# Fitting an antibody to a charged face of an Smr/MutS protein

A surface of charged side chains and exposed backbone is awkward to bind, because each polar group buried needs a partner to replace the water it loses. This site, on a bacterial Smr/MutS family protein, posed that problem to an antibody Fv across a helix, a strand and neighbouring loops. All structures and effects described here came from structure prediction, not measurement.

Target: MSKGHLQIDARIDLHGRRVADAHQAVHDFLKRAHGEGACVVLIVTGKGGARPGTGSAFSDGEIGILRRQAPLWLADPRLRHVVAAFGEASPTHGGAGALYVRLRRR

Starting design: VH: EVQLQESGPSLVKPSQTLSLTCSVTGDSVTSDSWSWIRKFPGNKLEYMGYIFISGRTSYHPSLKSRISITRDTSKNQHYLQLSSVTTEDTATYYCANRDYYYWGEGTLVTVSA VL: DIVLTQSPATLSVTPGDSVSLSCRASQSIGHSLHWYQQKSHESPRLLIKYASTRASGIPSRFSGSGSGTDFTLSINSVETEDFGMYFCQQDYSNPLTFGGGTKLEIK

Predicted complex (target, then binder):
Amino acid sequence: MSKGHLQIDARIDLHGRRVADAHQAVHDFLKRAHGEGACVVLIVTGKGGARPGTGSAFSDGEIGILRRQAPLWLADPRLRHVVAAFGEASPTHGGAGALYVRLRRR
Amino acid sequence: EVQLQESGPSLVKPSQTLSLTCSVTGDSVTSDSWSWIRKFPGNKLEYMGYIFISGRTSYHPSLKSRISITRDTSKNQHYLQLSSVTTEDTATYYCANRDYYYWGEGTLVTVSA
Amino acid sequence: DIVLTQSPATLSVTPGDSVSLSCRASQSIGHSLHWYQQKSHESPRLLIKYASTRASGIPSRFSGSGSGTDFTLSINSVETEDFGMYFCQQDYSNPLTFGGGTKLEIK
């Protein structure tokens, strides 16, 4: 997968979502994109908060969790019919704050 | 708010190419995927195809040989072309965004000699 | 192609009645089923996405249920603005398909 020149078919931005909501949103997004015939999609998680230690600032803490959790969601065996591969996006598409997902053909 | 408006001729002769424009306001044509759907007499809805954010397209298999969906980012429009039309292509044509929250008003196209 | 069969074809009801509309898929489509309303001379409007999630701005009297092959749209206490056509639509696989519709009309 050429990360520097991937053209994305669809995008979801999870910034500002609660973790449980983001998990469901990713699941729904991937299933719909797969049904529509999308090949590569982008999941934007954000890179996480810059405030270590305190602050349960909801969105900052949730962004850090989203970045760590999204790869685990994508690796779920229940998505094996949908997700073929995934990896960190190029810097122009968000770098460590985003993931490319290659979808299986139907 | 996002608004979609179809435009184009309301009458097309058999064997000609049907060409429609969807004008998008309130959002960029490159920030979403756009689809064409048609409604036949008798209330049957048919998905025709998509143009993705990437510019890649996905078409209904029965239309694949006759359909082209394109876009123009400078005009903020996307387009439907359907070649070799017959009277069976008479329908109301809609454009819509990926989530189908936004639909155009629809435009009736009649294919008749 | 995945065929969506809607029943009944027509429902005649009085405002205030509660109704259920059925959509059956020809194969399992999980939760990838969506419901639309189309009133006379209007474009379709998304009501329910993914079987049970109301779209933004949709009144709570509308609800959806089901998974796999059997899906239901329920309207609790029909209002006069609810009359029109209702379609289900799947995006589980290409080609995306719609049901034939149910007409909700005033008795």
């Amino acid at each position: 997968m050429s990360k520097g020149h991937l053209q994305i078919d669809a995008r979801i931005d999870l910034h500002g979502r609660r973790v449980a909501d983001a998990h469901q949103a990713v699941h729904d997004f991937l299933k719909r994109a797969h049904g529509e015939g999308a090949c590569v999609v982008l999941i934007v998680t954000g890179k996480g908060g810059a405030r270590p230690g305190t602050g349960s600032a909801f969105s900052d803490g949730e962004i850090g969790i989203l970045r760590r959790q999204a790869p685990l969601w994508l690796a779920d065996p229940r998505l094996r019919h949908v997700v073929a591969a995934f990896g960190e996006a190029s810097p122009t598409h968000g770098g460590a704050g985003a993931l490319y997902v290659r979808l299986r053909r139907r | 708010e996002v608004q979609l408006q179809e435009s184009g001729p309301s009458l097309v002769k058999p064997s000609q190419t049907l060409s429609l424009t969807c004008s998008v306001t309130g959002d960029s044509v490159t920030s979403d995927s756009w689809s064409w759907i048609r409604k036949f007499p008798g209330n049957k809805l048919e998905y025709m195809g998509y143009i993705f954010i990437s510019g890649r397209t996905s078409y209904h298999p029965s239309l694949k040989s006759r359909i082209s969906i394109t876009r123009d980012t400078s005009k903020n429009q996307h387009y439907l072309q359907l070649s070799s039309v017959t009277t069976e292509d008479t329908a109301t044509y809609y454009c819509a965004n990926r989530d189908y929250y936004y639909w155009g008003e629809g435009t009736l196209v009649t294919v008749s000699a | 192609d995945i065929v969506l069969t809607q029943s009944p074809a027509t429902l005649s009801v009085t405002p205030g009645d509660s109704v259920s509309l059925s959509c059956r898929a020809s194969q399992s489509i999980g939760h990838s089923l969506h419901w639309y309303q189309q009133k006379s001379h209007e474009s379709p409007r998304l009501l329910i996405k993914y079987a049970s999630t109301r779209a933004s701005g949709i009144p709570s009297r509308f609800s959806g249920s089901g998974s796999g092959t059997d899906f239901t749209l329920s309207i609790n206490s029909v209002e006069t603005e609810d009359f029109g056509m209702y379609f289900c639509q799947q995006d589980y696989s290409n080609p995306l398909t719609f049901g034939g519709g149910t007409k909700l009309e005033i008795k």

Antibody residues carry H: or L: for the heavy or light chain and are numbered sequentially along each; target residues have no prefix.

## Mutant 1

This mutant had proline in place of H:Tyr50, threonine in place of H:Ser54 and isoleucine in place of L:Leu96. In CDR-H2, the tyrosine had rested on Glu36 and the serine had hydrogen-bonded to Ile8 and Asp9; the CDR-L3 leucine had grazed Gly35 and Glu36.

With these in place, the binder was predicted to underperform the starting design. No reliable pose emerged, though proline may have distorted the base of CDR-H2.

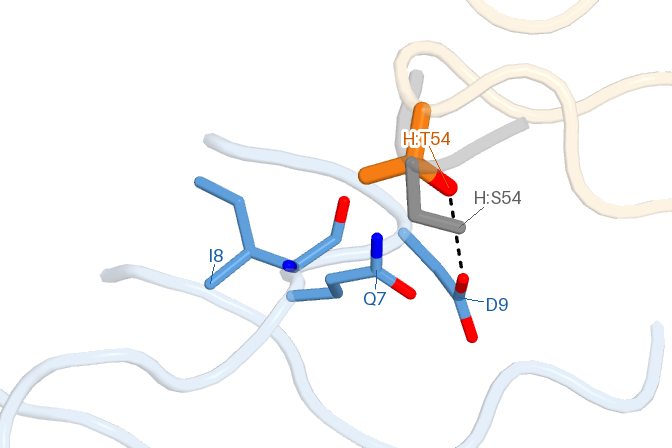
Threonine in place of H:Ser54 near Gln7, Ile8 and Asp9, with the old side chain gray, the new one orange and target residues blue. Dashes in these pictures mark polar contacts in a single prediction; a bond that most other predictions lack is treated as absent in the text.

## Mutant 2

Leucine went in place of H:Ile53, valine in place of H:Ser54, alanine in place of L:Tyr50 and phenylalanine in place of L:Tyr92. The heavy-chain pair had held Ile8 through Ala10, L:Tyr50 in CDR-L2 had lain against Asp28 and Arg32, and L:Tyr92 had brushed Gly35 and Arg106.

The computed verdict was a greatly impaired binder. Its placement was uncertain, but losing the serine hydroxyl or the ring against the helix could have contributed.

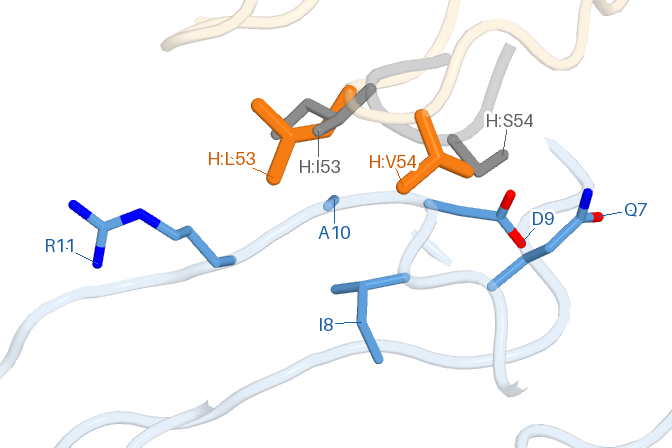
Leucine in place of H:Ile53 and valine in place of H:Ser54, beside Gln7 through Arg11.

## Mutant 3

Here histidine stood in place of H:Arg56, glycine in place of H:Asp99, asparagine in place of L:Ser93 and glutamine in place of L:Leu96. The arginine had formed a salt bridge with Asp9, and the aspartate one with Arg32; the light-chain pair had made only glancing contacts.

The modelled grip was far worse. Removing both salt bridges was a plausible cause, although there was no dependable pose to inspect.

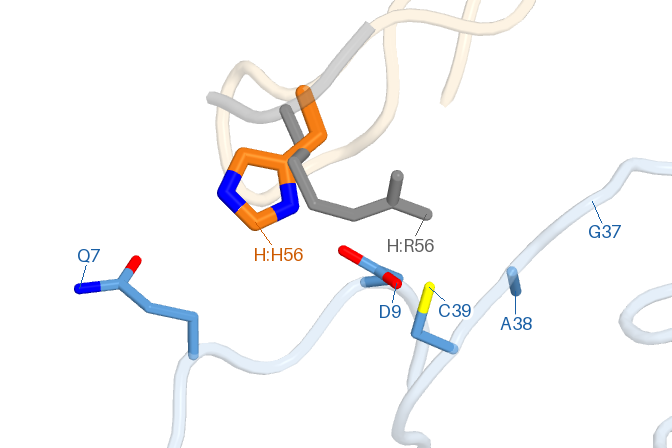
Histidine in place of H:Arg56, near Asp9, Gly37 and Cys39.

## Mutant 4

Arginines went in place of H:Ile53 and H:Ser54, both beside Asp9, with phenylalanine in place of H:Arg98 and leucine in place of the peripheral L:Tyr92. From CDR-H3, H:Arg98 had paired with Glu36 and leaned on Ala10, Phe29 and Arg32.

So altered, the binder was predicted to fall far short of the starting design. It could not be positioned confidently; perhaps the long arginines crowded the backbone pairing around Asp9.

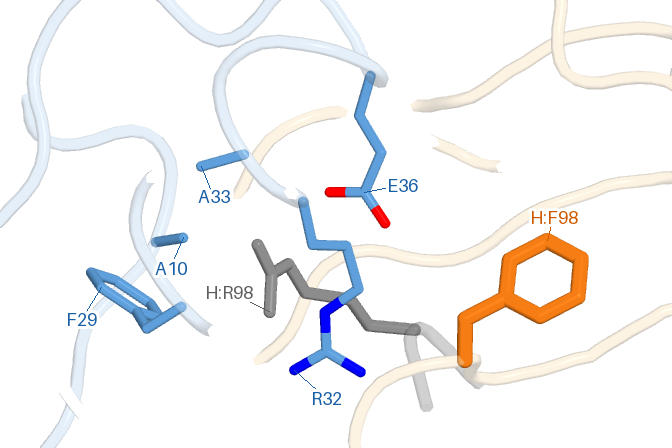
Phenylalanine in place of H:Arg98, overlaid on the earlier pose near Phe29, Arg32 and Glu36.

## Mutant 5

This mutant had valine in place of H:Ser33, alanine in place of L:Asn94 and phenylalanine in place of L:Leu96. The CDR-H1 serine had hydrogen-bonded to the Asp9 backbone, the asparagine's backbone had bonded to Gly35, and the leucine had scarcely reached Gly35 and Glu36.

The prediction was a greatly improved binder, which became the best design so far. Valine met Ala10, phenylalanine lay against Glu36, and alanine kept the Gly35 bond. H:Tyr50 also gained a hydrogen bond to the Glu36 backbone. Closer nonpolar packing probably helped, though no substitution was tested alone.

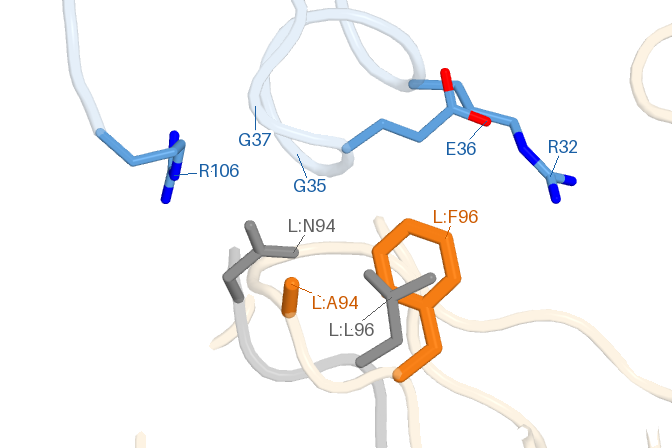
Phenylalanine in place of L:Leu96 and alanine in place of L:Asn94, near Gly35 and Glu36.

## Mutant 6

Glycine went in place of H:Arg98, asparagine in place of H:Asp99 and isoleucine in place of L:Ala94. The arginine had still paired with Glu36 and the alanine with Gly35, while the aspartate no longer had a stable partner.

The predicted grip was far worse than that of mutant 5. Glycine only grazed Arg32, asparagine found no partner, and isoleucine touched Glu36 but lost the Gly35 bond. Those missing polar interactions probably mattered.

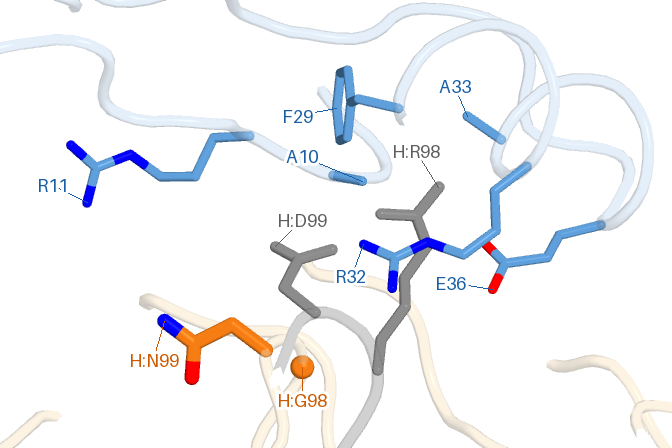
Glycine in place of H:Arg98 and asparagine in place of H:Asp99, near Arg32 and Glu36.

## Mutant 7

Phenylalanine stood in place of H:Tyr50, threonine in place of H:Ser54 and aspartate in place of L:Ser32. The tyrosine had hydrogen-bonded to Glu36, and H:Ser54 to Ile8 and Asp9; L:Ser32 had made no lasting contact.

With these in place, the binder was expected to trail the best design so far by a wide margin. Aspartate gained a salt bridge to Lys31, but the hydrogen bonds to the Glu36 and Ile8 backbones disappeared, possibly outweighing it.

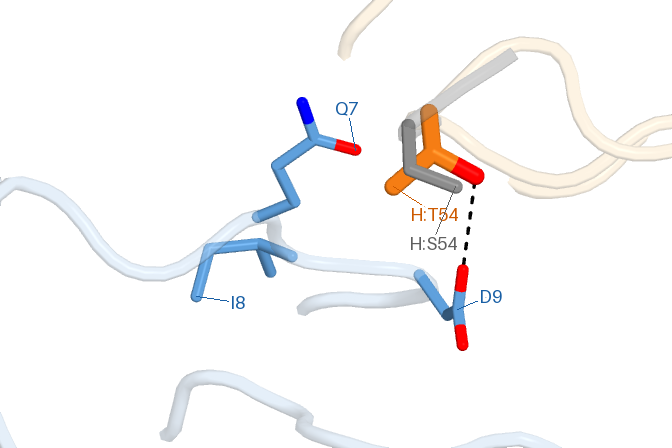
Threonine in place of H:Ser54, beside Gln7, Ile8 and Asp9.

## Mutant 8

Arginine went in place of H:Ile53, proline in place of H:Arg98 and tyrosine in place of L:Lys49. The isoleucine had covered Ile8 through Arg11, H:Arg98 had bridged to Glu36, and the framework lysine had lacked a steady partner.

The computed verdict was a severely impaired binder, without a trustworthy pose. Proline could not replace the bond to Glu36 and may also have bent CDR-H3.

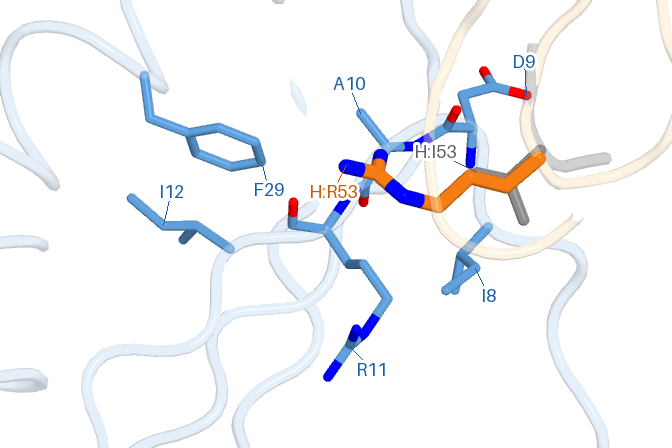
Arginine in place of H:Ile53, overlaid on the earlier pose near Ile8 through Ile12.

## Mutant 9

This mutant had valine in place of H:Ile53, glycine in place of H:Ser54 and asparagine in place of L:Phe96. The heavy-chain pair had clasped the segment around Asp9, and the phenylalanine had rested on Glu36.

The modelled grip was much poorer, and the binding geometry unresolved. Each side chain had shrunk, so lost packing was a reasonable suspect.

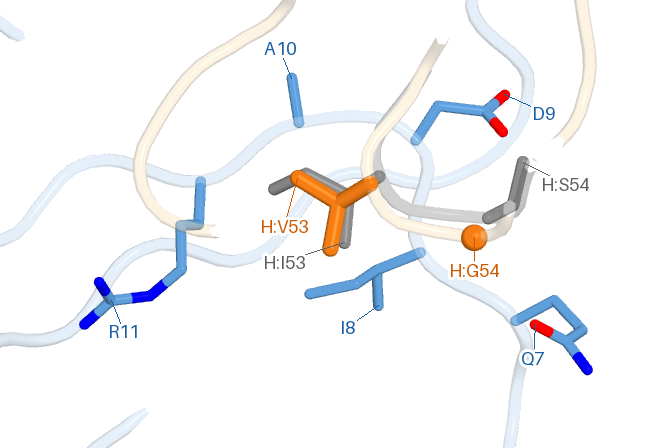
Valine in place of H:Ile53 and glycine in place of H:Ser54, overlaid on the earlier pose beside Gln7 through Arg11.

## Mutant 10

Valine went in place of H:Asp99, histidine in place of L:Lys49 and glutamate in place of L:Phe96. Only the phenylalanine had touched the target consistently, at Glu36.

With these substitutions, the binder was predicted to lag far behind mutant 5. No convincing pose resulted, but a carboxylate beside Glu36 would probably have been repelled.

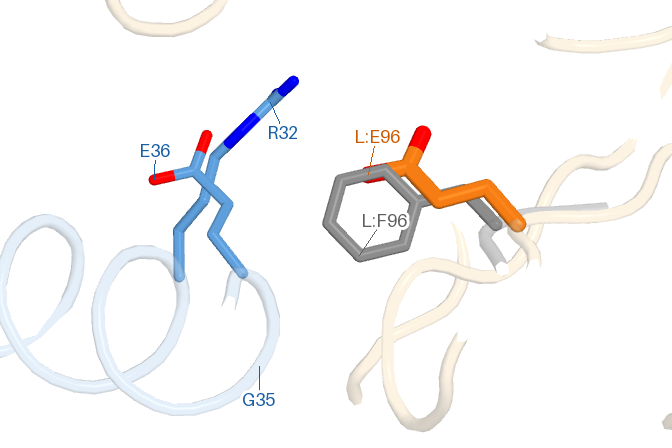
Glutamate in place of L:Phe96, overlaid on the earlier pose near Arg32, Gly35 and Glu36.

## Mutant 11

CDR-H1 received serine in place of H:Thr30 and leucine in place of H:Ser31; CDR-H3 received threonine in place of H:Arg98 and serine in place of H:Asp99. Only the arginine had been substantially engaged, pairing with Glu36 while lying close to the similarly charged Arg32.

The prediction was an improved binder, and all four substitutions were carried forward. Threonine hydrogen-bonded to Glu36, while the others made marginal contact at most. Satisfying Glu36 without repelling Arg32 was a likely benefit, though not one isolated here.

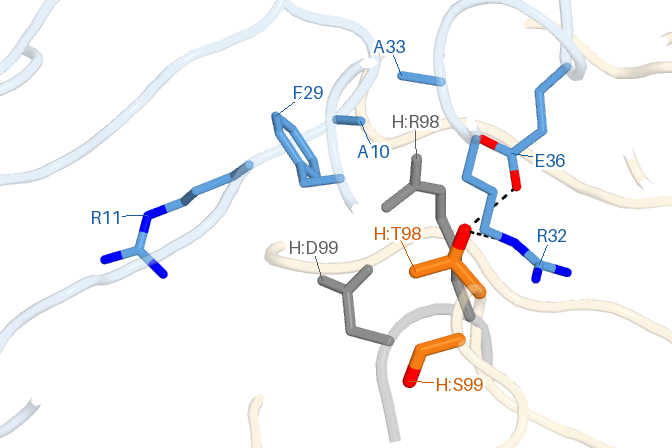
Threonine in place of H:Arg98 and serine in place of H:Asp99, near Arg32 and Glu36.

## Mutant 12

Aspartates went in place of L:Gly30 and L:His31, and serine in place of L:Asp91. The CDR-L1 pair had made no persistent contact, and L:Asp91 had skimmed Arg32 and Gly35.

The predicted grip was better than that of mutant 11, making this the best design so far. L:Asp31 formed a salt bridge with Lys31, L:Asp30 stayed free, and L:Ser91 brushed Lys31 and Gly35. Together they may have put negative charge where the helix could better use it.

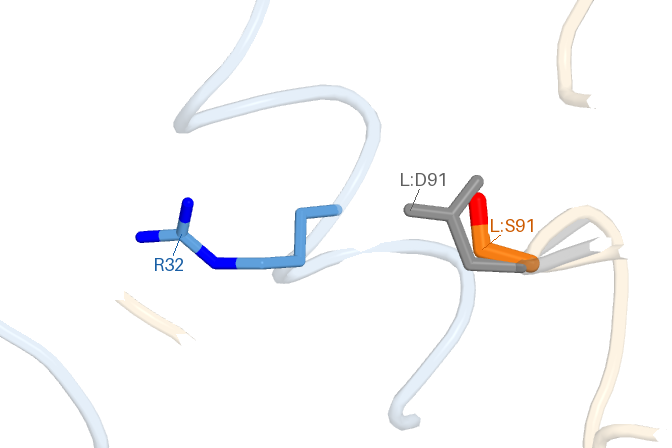
Serine in place of L:Asp91, near Arg32.

## Mutant 13

This mutant had leucine in place of H:Phe52, histidine in place of H:Arg56, valine in place of L:Tyr92 and glycine in place of L:Phe96. H:Phe52 had spanned Asp9 and Glu36 through Ala38, and the arginine had bonded to Asp9 and Gly37. The tyrosine by now hydrogen-bonded to Arg106, and L:Phe96 covered Gly35 and Glu36.

With these in place, the binder was predicted to underperform mutant 12 badly. Leucine kept only Asp9, histidine and valine made faint contacts, and glycine none that lasted. The smaller residues apparently stripped away too much interface.

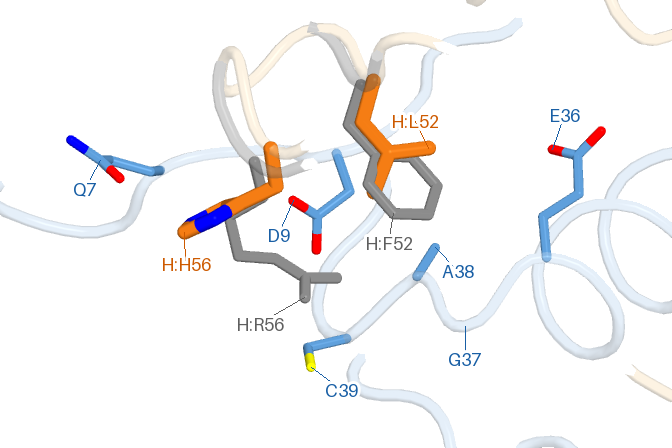
Leucine in place of H:Phe52 and histidine in place of H:Arg56, near Asp9 and Glu36 through Cys39.

## Mutant 14

Leucine went in place of H:Arg56, glycine in place of H:Ser58, tyrosine in place of H:Thr98 and valine in place of L:Tyr92. The originals had, respectively, paired with Asp9, grazed Glu36, hydrogen-bonded to Glu36 and held Arg106.

The computed verdict was a greatly impaired binder. The new tyrosine packed broadly against Ala10 and the helix, hydrogen-bonding to Arg32, Ala33 and Glu36. However, the Asp9 salt bridge vanished and valine held Arg106 only by a backbone bond, losses that may have outweighed the added packing.

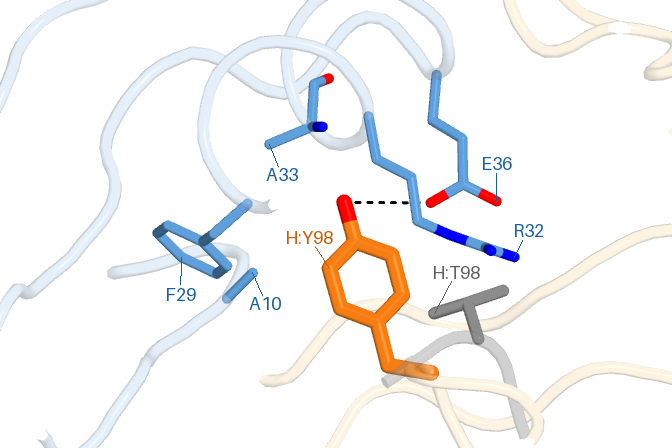
Tyrosine in place of H:Thr98, among Ala10, Phe29, Arg32, Ala33 and Glu36.

## Mutant 15

Asparagines stood in place of H:Ile53 and L:Asp31, and proline in place of H:Tyr101. The isoleucine had lain along Ile8 through Arg11, the aspartate had paired with Lys31, and the CDR-H3 tyrosine had just reached Arg32.

The modelled grip was far worse. H:Asn53 hydrogen-bonded to Ile8 and Asp9 but gave up Ala10 and Arg11, while the Lys31 salt bridge became a hydrogen bond and proline made no steady contact. Neutral amides seemed poor replacements for packing and charge.

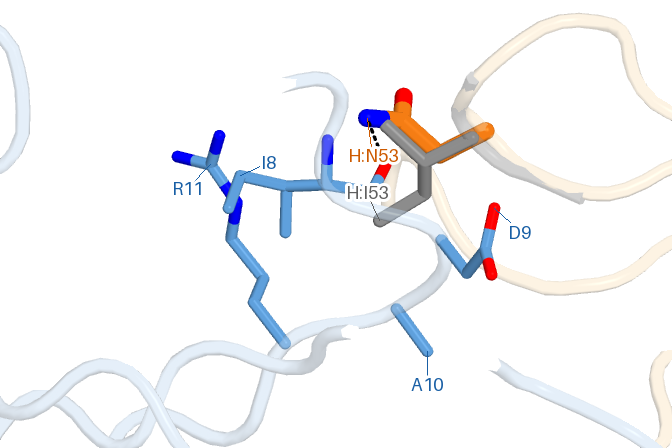
Asparagine in place of H:Ile53, beside Ile8 through Arg11.

## Mutant 16

Proline went in place of H:Ile53, asparagine in place of H:Ser54 and phenylalanine in place of L:Tyr92. The heavy-chain pair had bonded backbone to backbone with Asp9 and Ile8, and the tyrosine had engaged Arg106.

So changed, the binder was predicted to fall well below the best design so far, a large loss. Proline, lacking an amide hydrogen, touched only Ala10. Asparagine hydrogen-bonded to Ile8 and Asp9, but the backbone pairing was gone, and phenylalanine lacked the side-chain bond to Arg106. Either loss could have contributed.

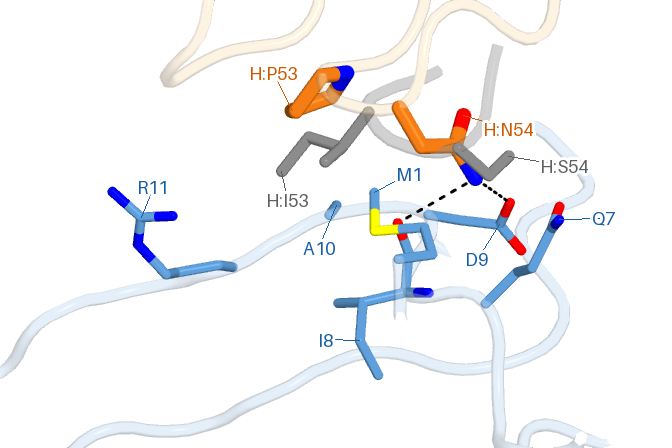
Proline in place of H:Ile53 and asparagine in place of H:Ser54, beside Gln7 through Arg11.

## What this target wants from a binder

Mutant 12 was the best overall, combining its own substitutions with those of mutants 5 and 11, and was predicted to bind far better than the starting design.

Final design: VH: EVQLQESGPSLVKPSQTLSLTCSVTGDSVSLDVWSWIRKFPGNKLEYMGYIFISGRTSYHPSLKSRISITRDTSKNQHYLQLSSVTTEDTATYYCANTSYYYWGEGTLVTVSA VL: DIVLTQSPATLSVTPGDSVSLSCRASQSIDDSLHWYQQKSHESPRLLIKYASTRASGIPSRFSGSGSGTDFTLSINSVETEDFGMYFCQQSYSAPFTFGGGTKLEIK

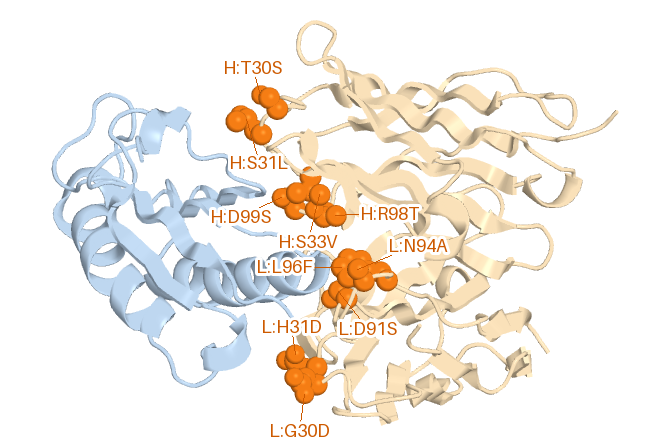
The final complex, with the target pale blue, the binder pale orange and side chains that differ from the start as orange spheres.

The predictions favored a CDR-H2 paired with the Ile8 and Asp9 backbone, with nonpolar H:Ile53, small, hydroxyl-bearing H:Ser54, and positive H:Arg56 answering Asp9. Nearby, H:Val33 supplied a small nonpolar contact with Ala10. Around Glu36 they favored aromatic rings at H:Tyr50, H:Phe52 and L:Phe96, a compact neutral donor at H:Thr98, and a small L:Ala94 whose backbone reached Gly35. At the edges, acidic L:Asp31 met Lys31, L:Lys49 and L:Tyr50 met Asp28, and L:Tyr92 held Arg106.

Because substitutions always came in groups, each preference remained an inference. The predictions ran against sets that put proline into these loops, altered H:Ile53 or H:Ser54, shrank the aromatic contacts, removed the Asp9 salt bridge or set an acid beside Glu36, even when new contacts appeared elsewhere.